Reshaping a nanobody interface against a thioredoxin family protein

The target, a thioredoxin family protein from Thermodesulfobacteriota: MKIEVLGSGCKKCEELYENTKTALFELQKDIILEKISDVNYIAKMGVFMTPALVINGNVVSVGKSLSKDEIKTKILEYSKNE

The starting binder, a nanobody (VHH): QVQLVESGGGLVQAGGSLRLSCAASGLTISRNIMGWFRQAPGKEREFVAAITSSGGTNYADSVKGRFTISRDNSKNTQYLQMNSLKPEDTAVYYCAALYRRSSGSYDYTTYWGQGTQVTVSS

The site comprised a target helix carrying Lys21, Thr22, Phe25 and Glu26, the following loop with Gln28 and Asp30, and a strand running through Leu33. The binder's Ile33, Phe37, Ala50, Ala96 and Leu98 surrounded target Phe25, while its CDR3 loop reached along the strand. Residues are numbered sequentially along each chain, not by an antibody scheme.

No binder here was made or tested; all structures and binding effects are predictions. Each round altered the baseline, meaning the best design up to that point.

Round 1. T52I and Y108E together left predicted binding about the same. In CDR3, Tyr108 had hydrogen-bonded to target Tyr17 and rested against Lys21 and Leu33, whereas glutamate only grazed Tyr17 and Lys21. Binder Tyr106 also lost touch with Tyr17. In CDR2, position 52 just brushed target Thr22 with either side chain. The contacts do not explain why these losses cost so little, and neither change was kept.

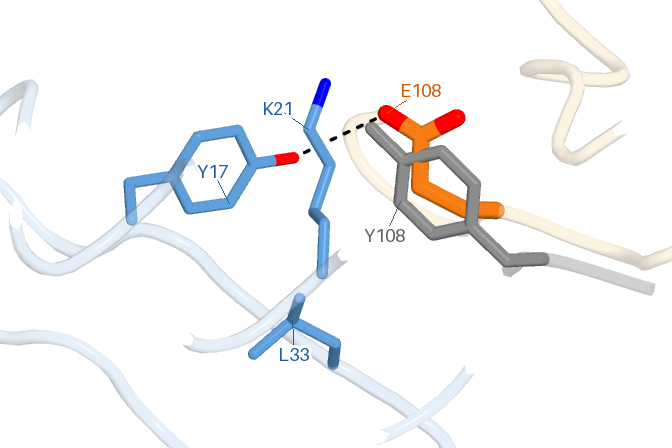
Y108E beside target Tyr17, Lys21 and Leu33, with the old side chain gray, the new one orange and target residues blue, as in all the close-ups. These views use one predicted model apiece and draw its polar contacts as dashes; the description keeps to bonds found in a majority of the models.

Round 2. A50V made no clear difference to the modelled interaction. Alanine at this CDR2 position touched target Phe25, and the larger valine also reached Thr22 and Glu26. Binder Asn58 gained a hydrogen bond to Glu26, but framework Trp112 lost contact with target Gln28. The gains and the loss may have offset each other, and Ala50 stayed.

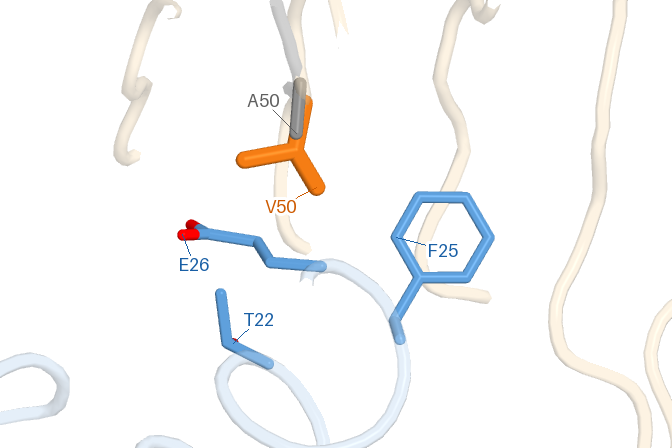
A50V with target Thr22, Phe25 and Glu26.

Round 3. With T110N, predicted binding was stronger. Thr110 in CDR3 had made a backbone hydrogen bond with target Asp30. Asparagine instead lay against target Phe25 and hydrogen-bonded to its backbone, so its amide plausibly helped secure the end of the helix. Binder Phe37 gained contact with target Glu26, while Tyr106 drew away from target Tyr17 and Lys35. This design became the baseline.

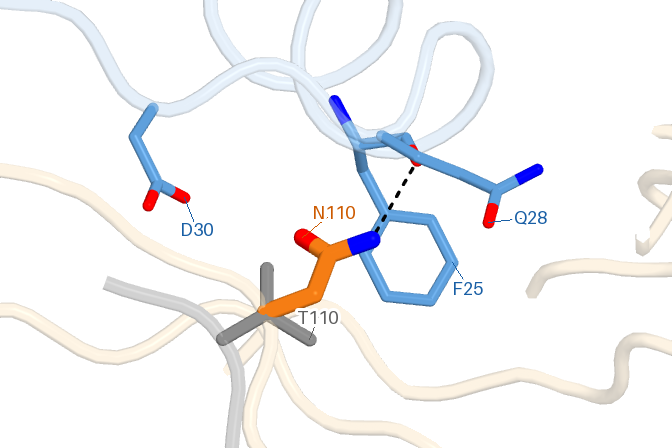
T110N with target Phe25, Gln28 and Asp30.

Round 4. Y108D made predicted binding much weaker. Tyr108 had contacted target Tyr17, Lys21 and Leu33 and paired backbone to backbone with Ile31, but the aspartate variant could not be placed reliably on the target. Charge alone is an unlikely cause, since glutamate had been tolerated in round 1. Aspartate is shorter and less suited to an extended backbone, which may have disturbed the pairing. The change was dropped.

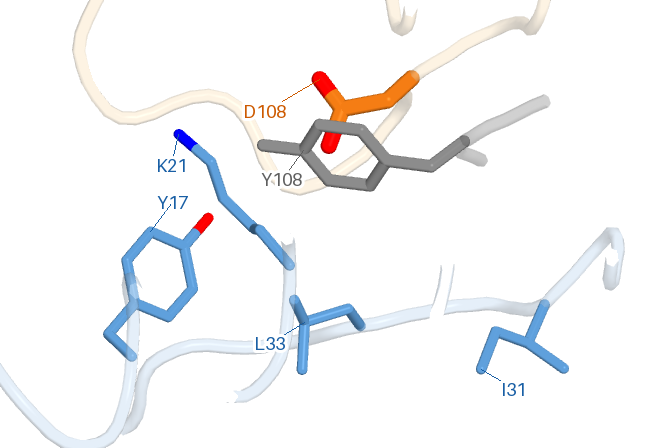
Y108D laid onto the earlier design's pose, with target Tyr17, Lys21, Ile31 and Leu33.

Round 5. The modelled interaction got weaker with Y106R and T109V, both in CDR3. Arginine formed a salt bridge with target Glu34 but gave up the tyrosine's backbone hydrogen bond and packing with Leu33. Valine, lacking threonine's hydroxyl, lost the hydrogen bond to target Asp30. Binder Asn110 also lost its bond to the target Phe25 backbone, and Phe37 its contact with Glu26. The salt bridge apparently could not repay these losses, and the pair was discarded.

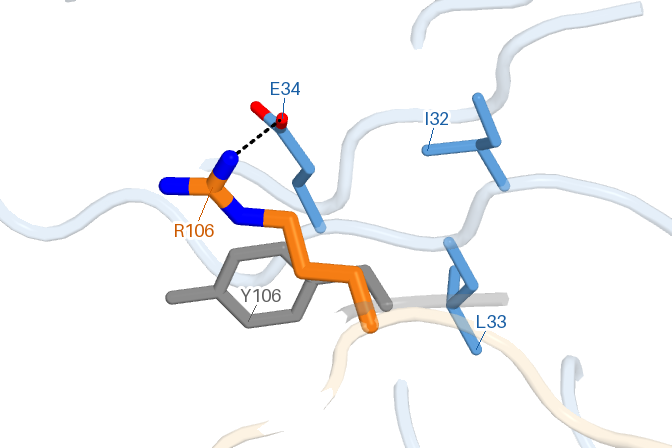
Y106R with target Ile32, Leu33 and Glu34.

Round 6. A96I with Y106W gave much weaker predicted binding. Ala96, at the base of CDR3, had sat against target Phe25, and Tyr106 against Leu33 and Glu34. Both replacements were bulkier, and no dependable model of the complex emerged. Crowding at either position was possible, but their effects could not be separated. The baseline stood.

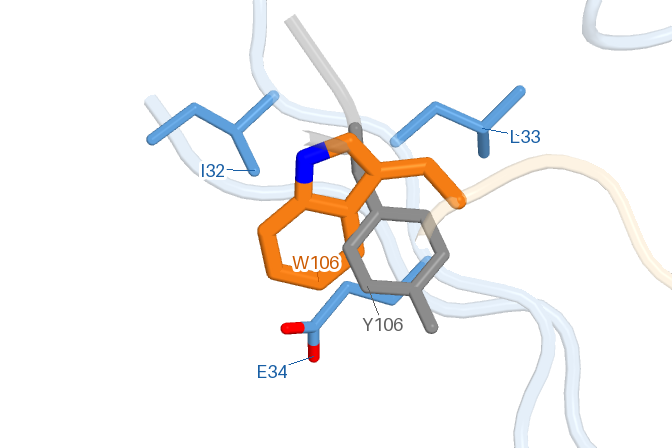
Y106W with target Ile32, Leu33 and Glu34.

Round 7. Predicted binding was essentially unchanged by T52E and D107S. Glutamate turned a faint contact with target Thr22 into a hydrogen bond. In CDR3, Asp107 had skimmed target Ile31, and serine skimmed both Ile31 and Ile32. Neither small polar residue offered these hydrophobic side chains much, and the new hydrogen bond brought no evident net gain. Neither change was retained.

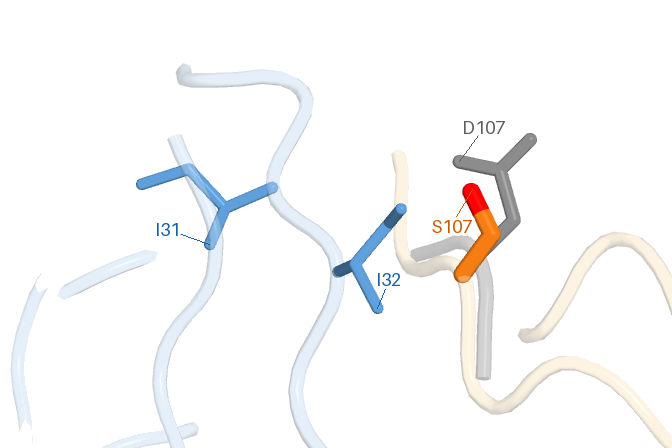
D107S with target Ile31 and Ile32.

Round 8. I33F weakened the modelled interaction sharply. The binder's Ile33, in CDR1, had nestled among target Lys21, Thr22 and Phe25, and with phenylalanine there the binding arrangement became uncertain. Both residues are hydrophobic, so shape was the likelier problem: a long, flat ring may not have fitted the space that isoleucine filled. Isoleucine was kept.

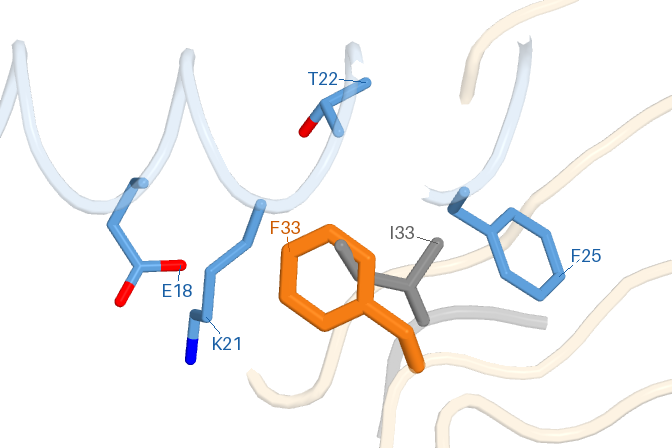
I33F with target Glu18, Lys21, Thr22 and Phe25.

Round 9. Combining L98I and Y106V left predicted binding far weaker. Leu98 in CDR3 had lain against target Lys21 and Phe25, and Tyr106 had paired with the backbone of Leu33. The variant gave no trustworthy complex to inspect. Both new residues branch close to the backbone, which could have hindered the loop's fit, though either might have been responsible. Both were rejected.

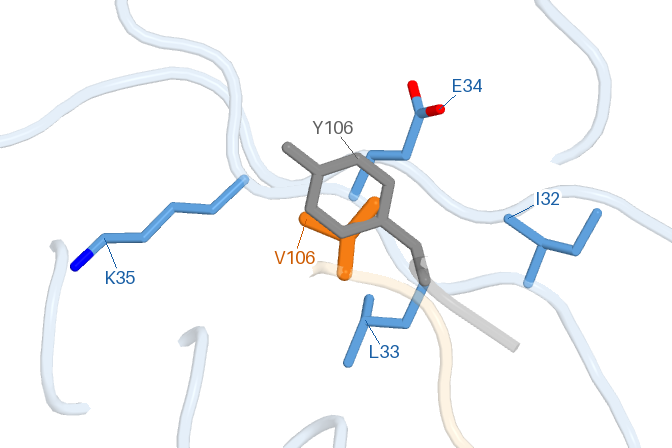
Y106V with target Ile32, Leu33, Glu34 and Lys35.

Round 10. After S53R, the modelled interaction was about as strong as before. Ser53 in CDR2 had only brushed target Glu18. Arginine made a salt bridge with that residue but also brought its positive charge near target Lys21. Attraction and repulsion probably cancelled, showing why a charged partner has to be judged along with its neighbours. Serine remained.

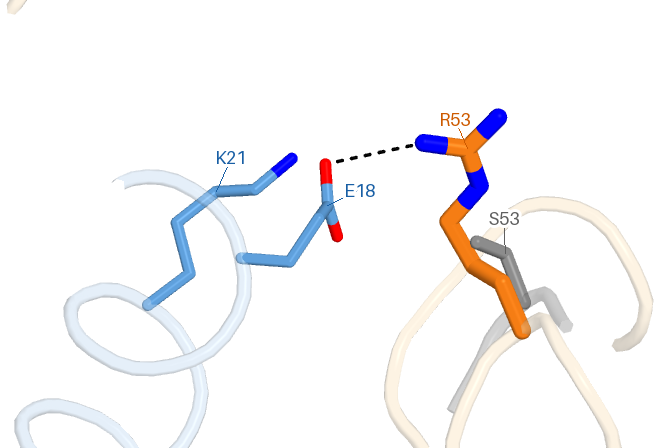
S53R with target Glu18 and Lys21.

Round 11. G35T led to much weaker predicted binding. Gly35 in CDR1 had made only glancing contact with target Phe25, yet the threonine variant found no reliable position on the target. Glycine's value may have been the room it left for the target's ring, which an added side chain would occupy. The change was not adopted.

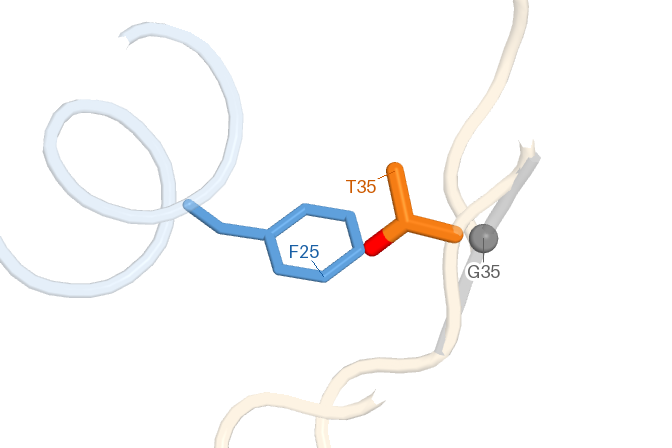
G35T laid onto the earlier design's pose, with target Phe25.

Round 12. L98F and Y106F together made the modelled interaction stronger. Phe98 preserved leucine's contacts with target Lys21 and Phe25 and added Leu24, plausibly covering more of the helix's nonpolar surface. Phe106 kept the backbone bond to target Leu33 and the contact with Glu34, but no longer packed against Leu33. Elsewhere, binder Ser53 gained a hydrogen bond to target Glu18, and Tyr108 let go of target Tyr17 and Lys21. Neither change could be credited alone, and both entered the baseline.

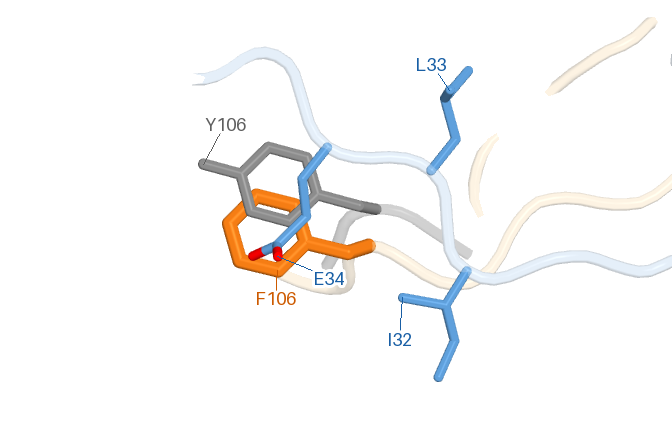
Y106F with target Ile32, Leu33 and Glu34.

Round 13. Predicted binding became stronger with D107W. Aspartate had by now been resting against target Ile32, and tryptophan covered both Ile31 and Ile32. A broad ring probably suited this hydrophobic stretch of strand better than aspartate or the serine of round 7. Binder Thr109 exchanged its hydrogen bond to target Asp30 for simple packing. Trp107 was carried forward.

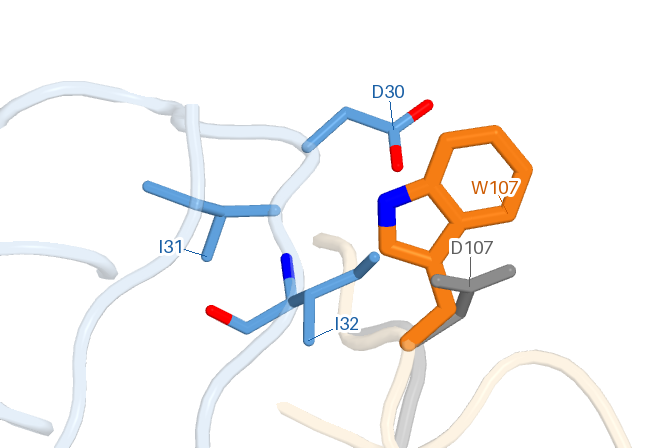
D107W with target Asp30, Ile31 and Ile32.

Round 14. With A96V, the modelled interaction got far weaker. Valine touched target Phe25 just as alanine had. Binder Tyr108 regained its hydrogen bond to target Tyr17, and Thr109 lost contact with target Asp30, shifts that hardly explain so large a drop. Together with the isoleucine of round 6, the result suggested little room for a branched side chain here. Ala96 stayed.

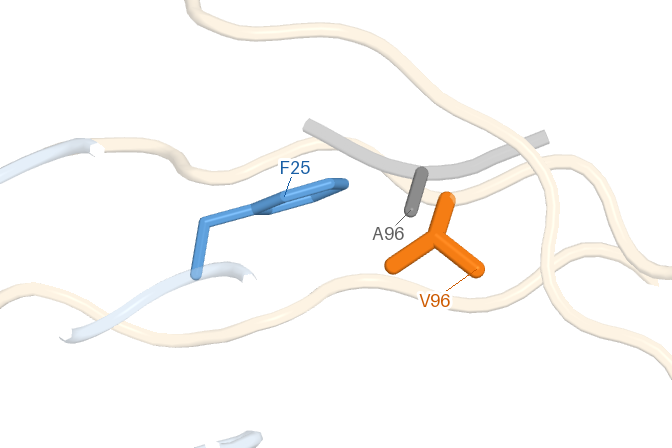
A96V with target Phe25.

Round 15. N58Y with F106N gave stronger predicted binding. In CDR2, Asn58 had contacted target Lys68, and the longer tyrosine reached Thr22 as well. Asn106 kept the backbone bond to target Leu33 and the contact with Glu34, so neither required a ring. Meanwhile, binder Thr52 and the backbone of Ser54 gained hydrogen bonds to target Glu18, with Thr52 also packing against it. A closer seating of CDR2 may explain the gain, although the changes were not tried separately. The pair joined the baseline.

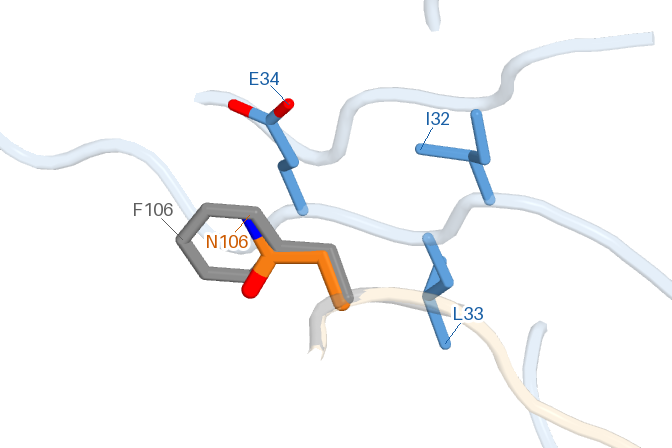
F106N with target Ile32, Leu33 and Glu34.

Round 16. R101G greatly weakened predicted binding. Arg101 in CDR3 had formed a salt bridge with target Asp30, whereas glycine made no lasting contact. Binder Thr52 and the Ser54 backbone also lost their hold on target Glu18. Renewed hydrogen bonds from binder Tyr108 to Tyr17 and from Thr109 to Asp30 did not compensate. Losing the charge pair and making the loop more flexible may both have mattered, and arginine was retained.

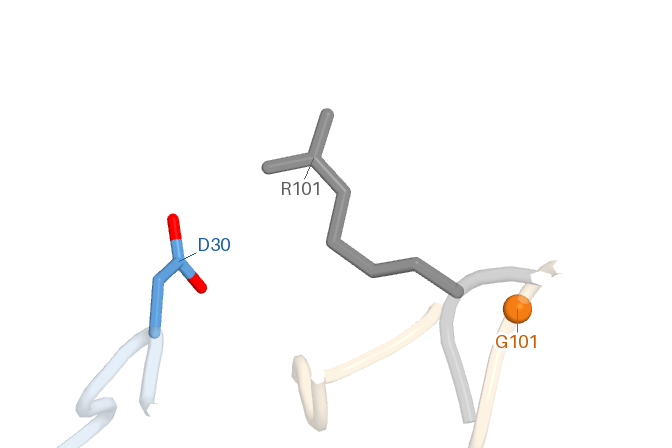
R101G with target Asp30.

Round 17. The modelled interaction was much weaker after T52Y. Threonine had hydrogen-bonded to and rested against target Glu18, while tyrosine lay against Thr22 instead. Binder Ser53 and Ser54 lost their bonds to Glu18 too, although Tyr58 gained contact with target Glu26 and a hydrogen bond to Lys68. The ring probably displaced CDR2 from Glu18. Isoleucine and glutamate had been tolerated here, but they are smaller and were tried before this network formed. Thr52 remained.

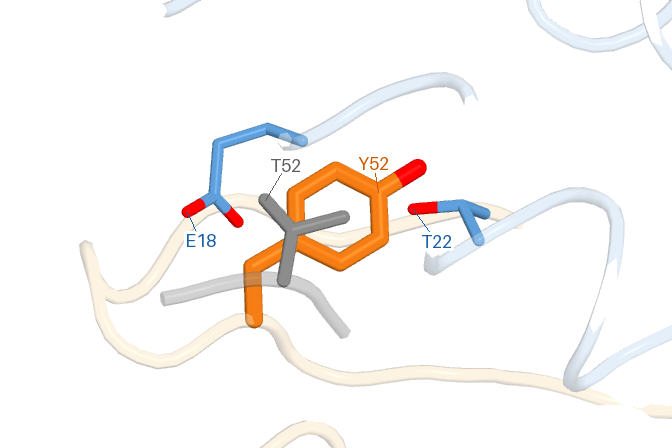
T52Y with target Glu18 and Thr22.

Round 18. Y108F left predicted binding roughly level. Phenylalanine reproduced tyrosine's backbone pairing with target Ile31 and its contact with Leu33. The baseline already lacked the hydrogen bond to target Tyr17, so the hydroxyl apparently had little left to contribute. The baseline kept Tyr108.

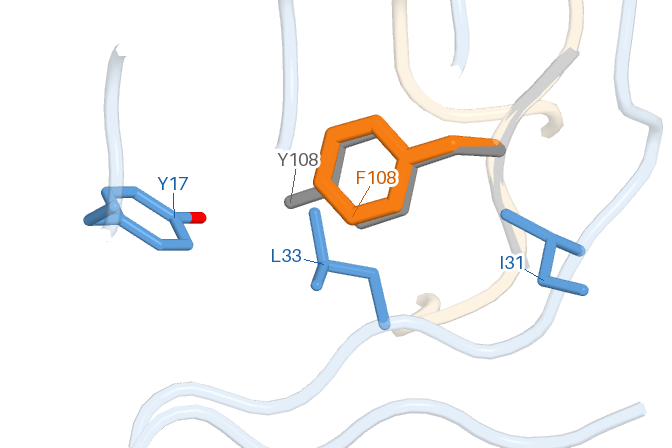
Y108F with target Tyr17, Ile31 and Leu33.

Round 19. G35S and Y58L together produced far weaker predicted binding. Gly35 had lain at the edge of target Phe25, and Tyr58 had spanned Thr22 and Lys68, but the variant's placement was too uncertain to assign contacts. Serine may have crowded Phe25, as threonine seemed to in round 11, though leucine's shorter reach could also have contributed. Neither change was kept.

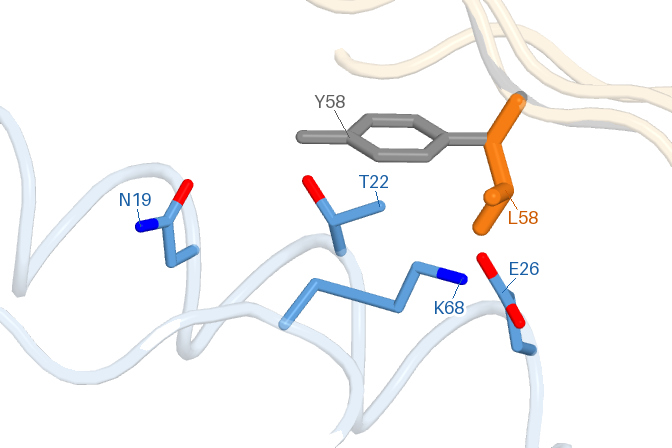
Y58L laid onto the earlier design's pose, with target Asn19, Thr22, Glu26 and Lys68.

The best design was the baseline set in round 15, which differed from the start by N58Y, L98F, Y106N, D107W and T110N. Its predicted binding was far stronger than the starting binder's, and its interface was modelled with confidence.

The final sequence: QVQLVESGGGLVQAGGSLRLSCAASGLTISRNIMGWFRQAPGKEREFVAAITSSGGTYYADSVKGRFTISRDNSKNTQYLQMNSLKPEDTAVYYCAAFYRRSSGSNWYTNYWGQGTQVTVSS

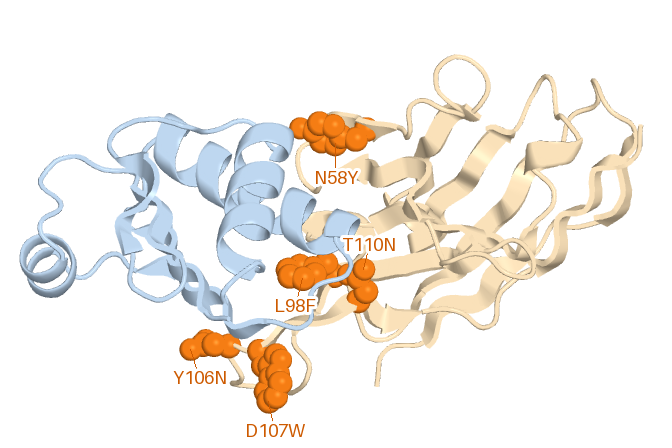
The whole final complex, with the target pale blue, the binder pale orange and the side chains that differ from the start as orange spheres.

Against this target, the predictions favored a close hydrophobic fit around Phe25. The binder supplied it with Ile33, Phe37, Phe47, Ala50 and Phe98, while Asn110 bonded to the Phe25 backbone. Binder Gly35 and Ala96 were best left small. Valine was tolerated at position 50, but every variant that enlarged position 33, 35 or 96 had much weaker predicted binding.

Along the target strand, the models favored backbone pairing from binder positions 106 and 108 to Leu33 and Ile31, with a large aromatic side chain at 107 covering Ile31 and Ile32. Position 106 did not need a ring. Position 108 accepted tyrosine or phenylalanine but not aspartate, and its hydrogen bond to target Tyr17 appeared dispensable.

Around these regions, the predictions favored binder Arg101 opposite target Asp30 and the small hydroxyl-bearing Thr52, Ser53 and Ser54 around target Glu18. Binder Tyr58 lay across Thr22 and Lys68, and framework Arg45 and Trp112 held target Gln28. The models argued against a bulky ring at position 52 and against stripping the side chain from position 101. They gave no reward for a new salt bridge that came with a nearby like charge or with lost backbone pairing.